# Nanobody mutants against a Bacteroidota URI-domain protein

The nanobody covers an exposed strand, adjoining helices and the C-terminal tail of its target, a putative URI-domain endonuclease from Bacteroidota.

Target sequence: MYVVYAIKSTVANRIYVGFTSDLKRRMREHNSGKTKSTKGFMPWELIYTEEVETRVLARIREKYWKSGIGKEKLKSLISD

Starting nanobody: DVQLVESGGGLVQPGGSLRLSCAASGFIFSIKAMGWFRQAPGKEREFIGAINYLGGKTYYAVSEKGRFTISRDNSKNTLYLQMNSLRPEDTAVYYCAASSLHSNNYSNQGLYDYWGQGTLVTVSS

Folding the sequences together gives this model.
Amino acid sequence: MYVVYAIKSTVANRIYVGFTSDLKRRMREHNSGKTKSTKGFMPWELIYTEEVETRVLARIREKYWKSGIGKEKLKSLISD
Amino acid sequence: DVQLVESGGGLVQPGGSLRLSCAASGFIFSIKAMGWFRQAPGKEREFIGAINYLGGKTYYAVSEKGRFTISRDNSKNTLYLQMNSLRPEDTAVYYCAASSLHSNNYSNQGLYDYWGQGTLVTVSS
Repeated sequence: MYVVYAIKSTVANRIYVGFTSDLKRRMREHNSGKTKSTKGFMPWELIYTEEVETRVLARIREKYWKSGIGKEKLKSLISD
Repeated sequence: DVQLVESGGGLVQPGGSLRLSCAASGFIFSIKAMGWFRQAPGKEREFIGAINYLGGKTYYAVSEKGRFTISRDNSKNTLYLQMNSLRPEDTAVYYCAASSLHSNNYSNQGLYDYWGQGTLVTVSS
């Protein structure tokens, strides 16, 4: 079981998308400077989660949400 | 199958207290934001409050002045609503809801993926 997630920077207009088997640990890593791609824009807030059964499905869903279209949809869903 | 089942409703006198529970199954509870709503007879469903996926941050829309407290226990897949100093105006069906979106826009009912069937709270002498 995997979680596809999106996080938004609190200091810049940036969205990061990933997947993990342990969301709590991964969020801690992002917000403690242990992830090179996200340490420059800490702190991060969780904005989206999706459970998927397999790693293959997780990669497919991650690819969608990482796309420009996916990120635009995320912004529209959270902005009301 | 996803289920959210509220319990703990009933008849209570004005000034009394009730603790509502919402038991979750069929999804990963610890990755969802959770909300409480209520609907009084003849009125629209109204937002009470929400709690983030870890339980550390809560949001309240109702001006209870600290009368209601939302909590969760992720080890038990359960969401709670503690209601104190109840008034006849609090009479309603109370619903829990779960959201994949984790935003400060929790009062928007359309952001919630799953809803419980509700539990009735009646505040009367």

Numbering is sequential along each chain. The nanobody's CDR3 loop pairs with the backbone of target Ile47 and Thr49, CDR1 lies near target Val3 and Glu51, and CDR2 meets target Leu23 and Lys24. All structures and effects described here are computed predictions, untested by experiment. Each mutant is compared with the reference, the best design up to that point, and mutations carry forward only where stated.

## Histidine 102 to tryptophan, leucine 111 to methionine

The calculation strongly disfavors this pair. In the reference, His102 lies along target residues 46 to 49 and hydrogen-bonds to Ile47 and Thr49 there, while Leu111 grazes target Leu77. The mutant cannot be placed reliably. Tryptophan may be too bulky, but its effect is not isolated.

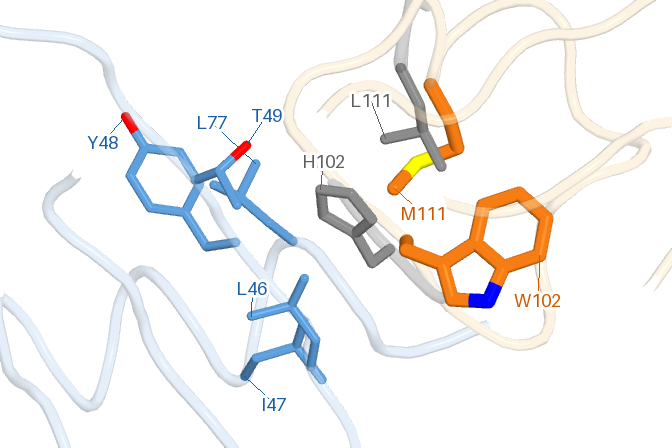
Histidine 102 to tryptophan and leucine 111 to methionine, with old side chains gray, new ones orange, and target residues, including Thr49 and Leu77, blue. Here and below, any dashes link polar atoms that lie close in one sampled model; only those that persist from model to model count as bonds in the text.

## Phenylalanine 27 to serine, leucine 101 to phenylalanine

These mutations give a large predicted loss. Phe27 originally skims target Glu51, and Leu101 makes hydrophobic contact with target Tyr48 and Leu77. No dependable complex emerges to show which change is responsible.

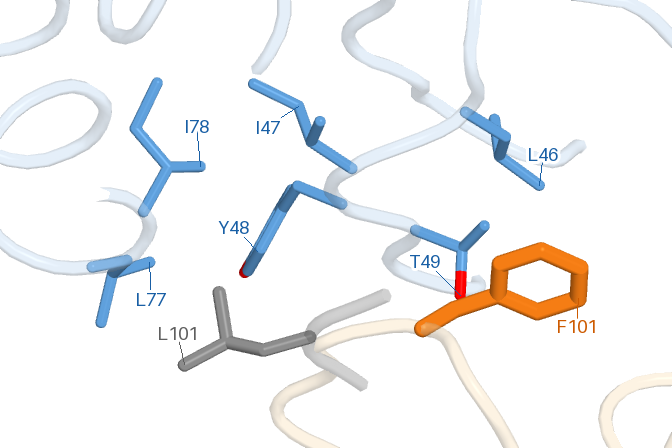
Leucine 101 to phenylalanine beside target Tyr48 and Leu77.

## Leucine 101 to lysine, asparagine 105 to methionine

This mutant is predicted to diminish binding. Lys101 keeps target Leu77 but loses target Tyr48, Met105 leaves target Asp80, and nanobody Ser103 loses target Ile78. The thinner CDR3 packing may explain the result.

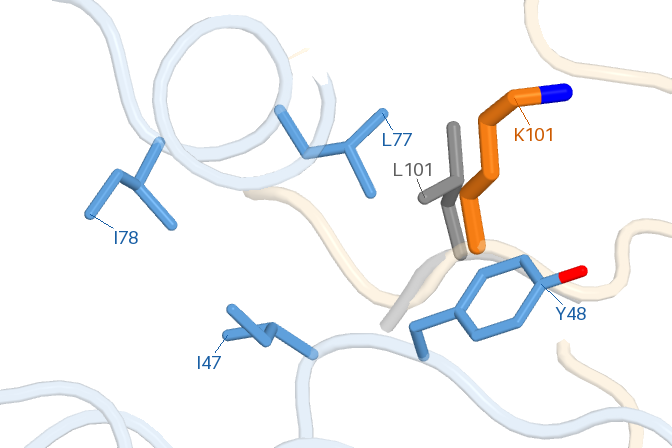
Leucine 101 to lysine near target Tyr48 and Leu77.

## Serine 103 to arginine

Arginine here is predicted to boost binding, and the mutant becomes the reference. Both side chains rest against target Ile78, so that contact alone does not explain the gain. A long, positive side chain may suit the target's nearby acidic C-terminus.

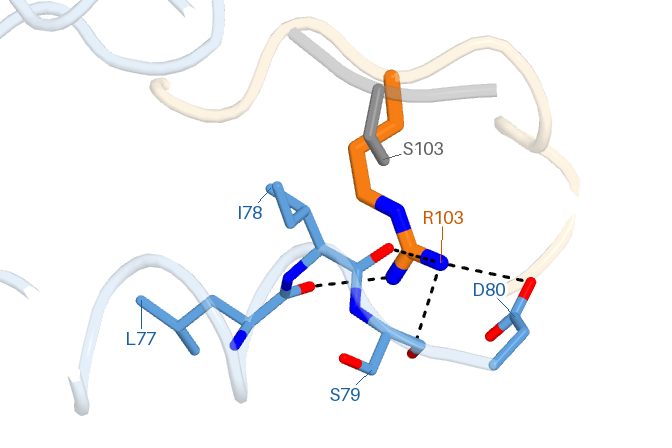
Serine 103 to arginine with target Ile78 and Asp80.

## Leucine 101 to aspartate, leucine 111 to threonine

A large predicted loss follows these substitutions. Both leucines touch target Leu77, Leu111 only lightly, and the mutant has no reliable docked arrangement. Polar replacements, particularly a charged one, are probably costly to bury against a leucine.

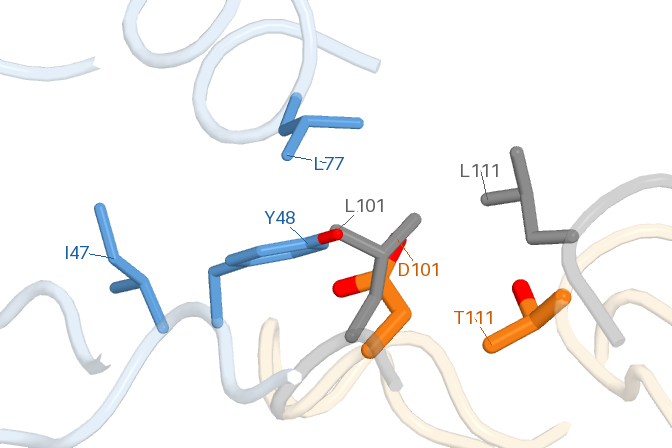
Leucine 101 to aspartate and leucine 111 to threonine around target Leu77.

## Leucine 101 to valine, asparagine 105 to arginine

The calculation favors this pair, and both mutations join Arg103 in the reference. Val101 preserves hydrophobic contact with target Leu77. Whereas Asn105 only brushes target Asp80, Arg105 lies against target Ile78 and Ser79 and hydrogen-bonds to the latter's backbone. That reach may help, although neither mutation is examined alone.

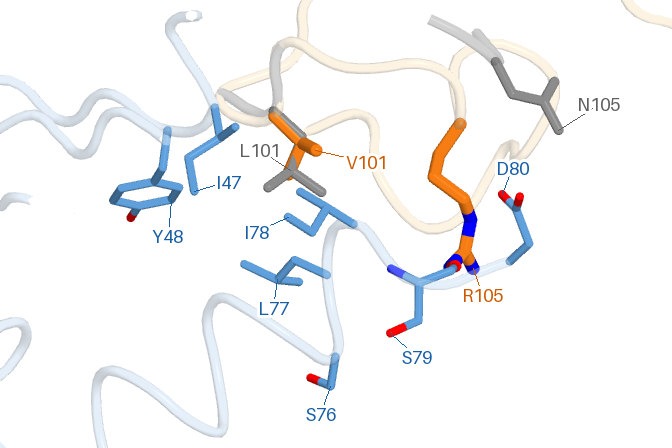
Leucine 101 to valine and asparagine 105 to arginine beside target Leu77, Ile78 and Ser79.

## Serine 100 to aspartate, asparagine 104 to aspartate

The two aspartates are predicted to diminish binding. Asp100 retains backbone pairing with target Thr49 but lacks serine's additional hydrogen bond to it. Position 104 trades a glancing contact with target Ile78 for likely repulsion from target Glu45, and Arg105 loses its packing against target Ser79.

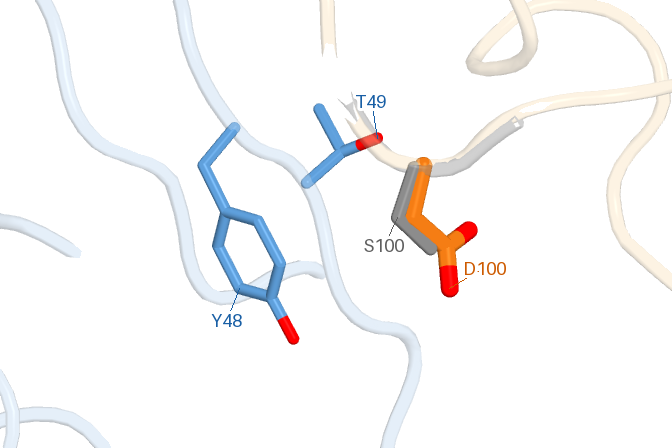
Serine 100 to aspartate with target Tyr48 and Thr49.

## Leucine 54 to aspartate

This CDR2 mutation yields a predicted loss. Leu54 leans on target Lys24, whereas Asp54 finds no stable partner despite its complementary charge, and some CDR3 packing also disappears. The lysine's hydrocarbon stem may be the useful surface here.

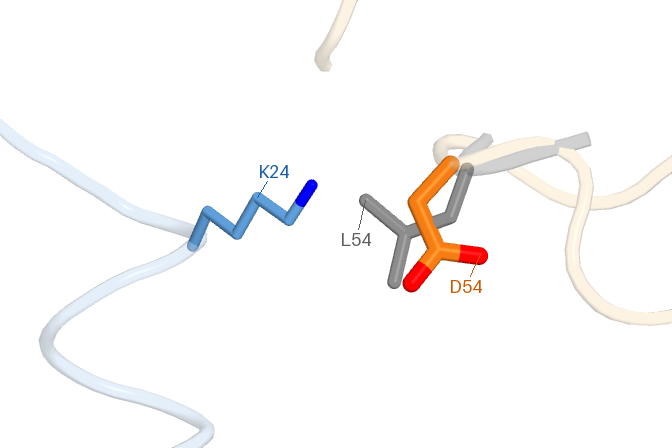
Leucine 54 to aspartate beside target Lys24.

## Isoleucine 28 to arginine

Arginine at this CDR1 position is disfavored by the calculation. It forms a salt bridge with target Glu51, but Ile28's backbone hydrogen bond to that residue is lost. The ion pair apparently does not compensate.

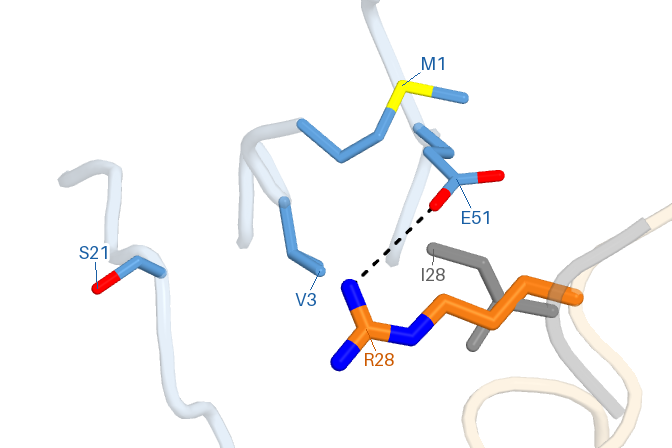
Isoleucine 28 to arginine near target Met1, Val3 and Glu51.

## Serine 100 to threonine, valine 101 to serine

Together these are predicted to diminish binding sharply. Ser100 hydrogen-bonds to target Thr49 and Val101 covers target Leu77, but the mutant's placement is uncertain. Branching beside the strand or loss of hydrophobic contact could be responsible.

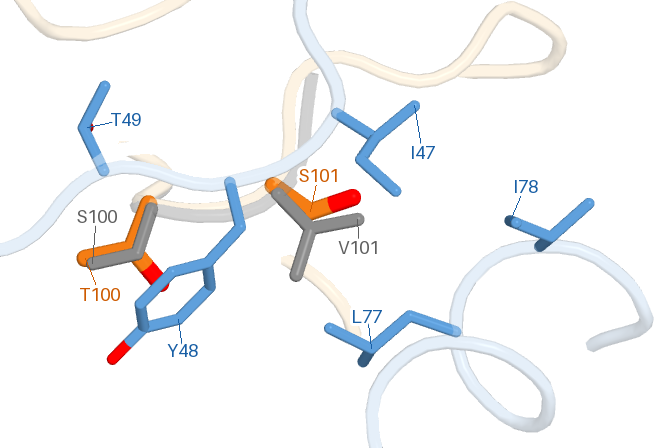
Serine 100 to threonine and valine 101 to serine with target Thr49 and Leu77.

## Histidine 102 to glycine

Glycine produces a large predicted loss. Backbone pairing with target Ile47 survives, but histidine's packing along the strand and its hydrogen bond to target Thr49 vanish. Nanobody Tyr53 also loses target Leu23. Backbone pairing alone appears insufficient.

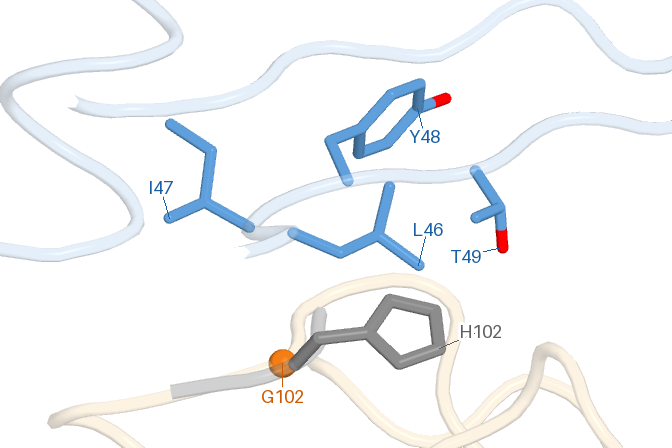
Histidine 102 to glycine along target Leu46 to Thr49.

## Glycine 56 to aspartate, arginine 105 to threonine

This pair brings a predicted gain, and both mutations enter the reference. Position 56 has no persistent target contact before or after. Thr105 gives up arginine's contacts and merely grazes target Asp80. Meanwhile, Arg103 leaves target Glu45 and Ile47, forming a salt bridge with target Asp80 and hydrogen bonds to the target backbone at Leu77 and Ser79. A smaller residue at 105 may make room for Arg103, though Asp56 could also contribute.

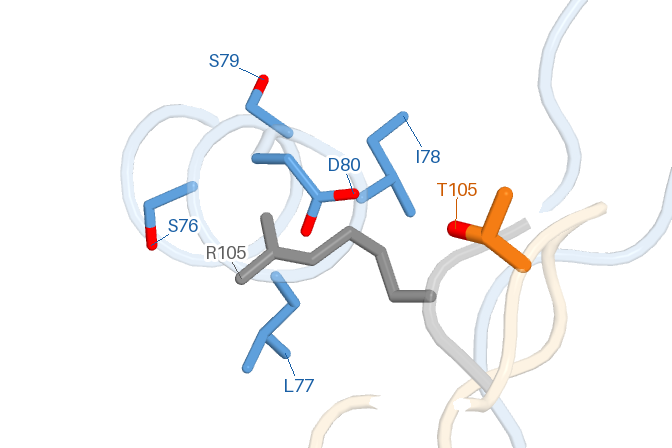
Arginine 105 to threonine near target Ile78, Ser79 and Asp80.

## Histidine 102 to tyrosine, threonine 105 to phenylalanine

The calculation heavily disfavors these aromatic replacements. Tyr102 keeps the backbone pairing but loses target Tyr48 and the hydrogen bond to target Thr49. Phe105 makes no lasting contact, and Arg103's salt bridge with target Asp80 breaks. Either disruption could matter.

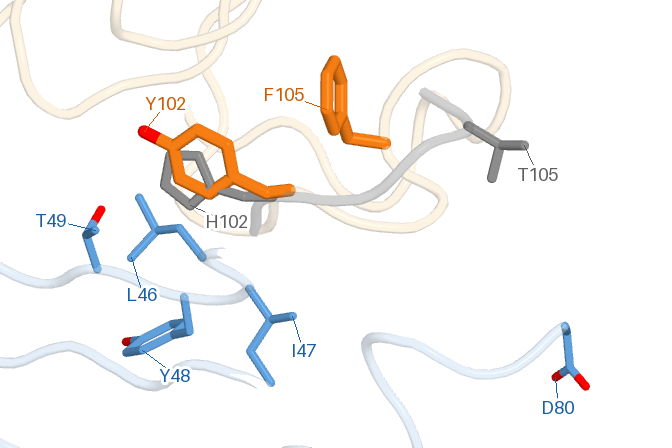
Histidine 102 to tyrosine and threonine 105 to phenylalanine with target Tyr48, Thr49 and Asp80.

## Isoleucine 28 to lysine, tyrosine 53 to alanine

The predicted loss for this pair is large. Lys28 touches target Val3 but loses target Met1 and the backbone hydrogen bond to target Glu51. Ala53 forfeits most of tyrosine's packing against target Leu23 and Leu46. New contacts from nanobody Ile31 and Leu54 apparently cannot offset this.

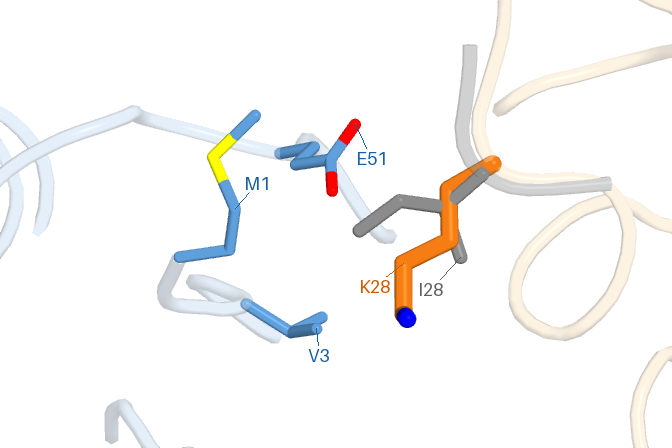
Isoleucine 28 to lysine beside target Met1, Val3 and Glu51.

## Glycine 26 to histidine, histidine 102 to methionine

Binding is predicted to diminish greatly in this mutant. Position 26 loses only a marginal contact with target Glu51. Met102 holds target Leu46 and Ile47 but lacks histidine's contacts with target Tyr48 and Thr49.

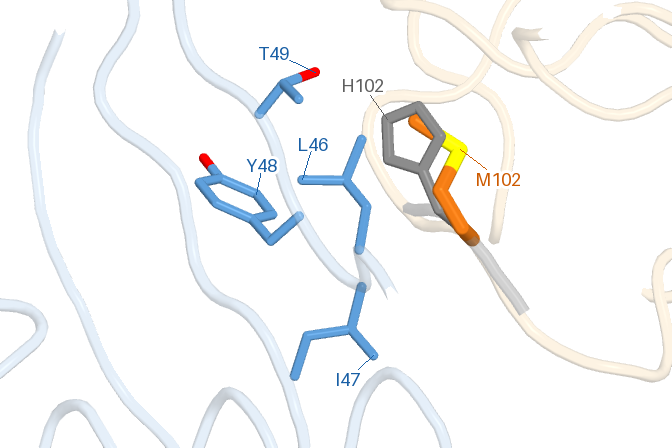
Histidine 102 to methionine along target Leu46 to Thr49.

## Histidine 102 to methionine

Methionine alone is also strongly disfavored by the calculation, so the loss does not require His26. The same strand contacts disappear, and in both mutants Tyr53 loses target Leu23. A flexible, nonpolar chain seems unable to replace a compact, hydrogen-bonding ring.

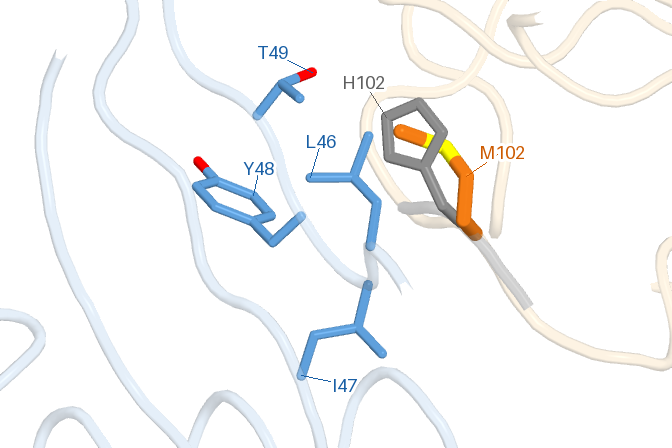
Histidine 102 to methionine with target Ile47, Tyr48 and Thr49.

## Tyrosine 53 to phenylalanine, leucine 111 to glycine

This combination carries a large predicted loss. Phe53 still covers target Leu23 and Leu46, while Gly111 loses a light contact with target Leu77. Arg103 abandons the target's tail for target Glu45 and Ile47. Glycine may loosen CDR3, although the missing tyrosine hydroxyl could also matter.

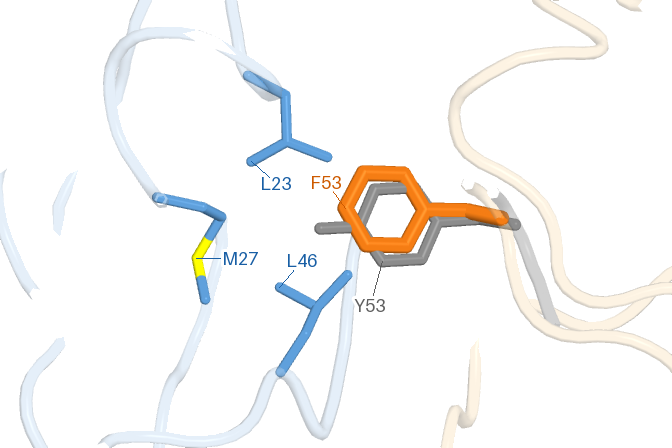
Tyrosine 53 to phenylalanine near target Leu23, Met27 and Leu46.

## Isoleucine 31 to threonine

Threonine is predicted to diminish binding markedly. Both residues touch target Val3, Leu23 and Thr49 and make a backbone hydrogen bond to the last, so the contacts leave the loss unexplained. A smaller, polar side chain probably fills this largely hydrophobic patch less well.

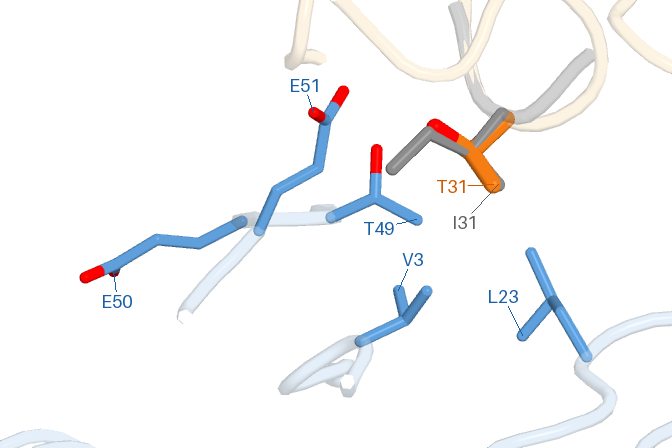
Isoleucine 31 to threonine among target Val3, Leu23 and Thr49.

## Final design and target preferences

The best design, strongly favored over the start by the calculation, combines glycine 56 to aspartate, leucine 101 to valine, serine 103 to arginine and asparagine 105 to threonine.

Final sequence: DVQLVESGGGLVQPGGSLRLSCAASGFIFSIKAMGWFRQAPGKEREFIGAINYLGDKTYYAVSEKGRFTISRDNSKNTLYLQMNSLRPEDTAVYYCAASSVHRNTYSNQGLYDYWGQGTLVTVSS

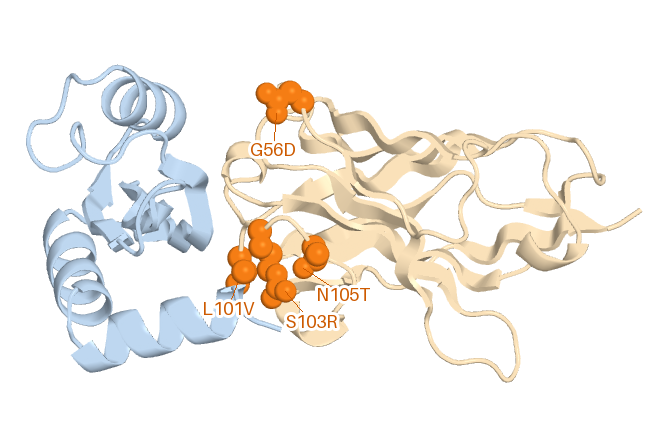
The final complex, with the target pale blue, the nanobody pale orange and side chains that differ from the start as orange spheres.

The predictions favor a binder that pairs with the target's strand through Ser100 and His102, with histidine supplying both packing and a hydrogen bond to target Thr49. Around them, they favor hydrophobic packing from Ile28, Ile31, Tyr53, Leu54 and Val101. At the target's tail, they favor Arg103 reaching target Asp80, with a small neighbor at 105 and Leu111 retained. They argue against replacing His102, making position 31 or 101 polar, placing an acid near target Glu45, or trading hydrophobic side chains at 28 and 54 for seemingly complementary charges.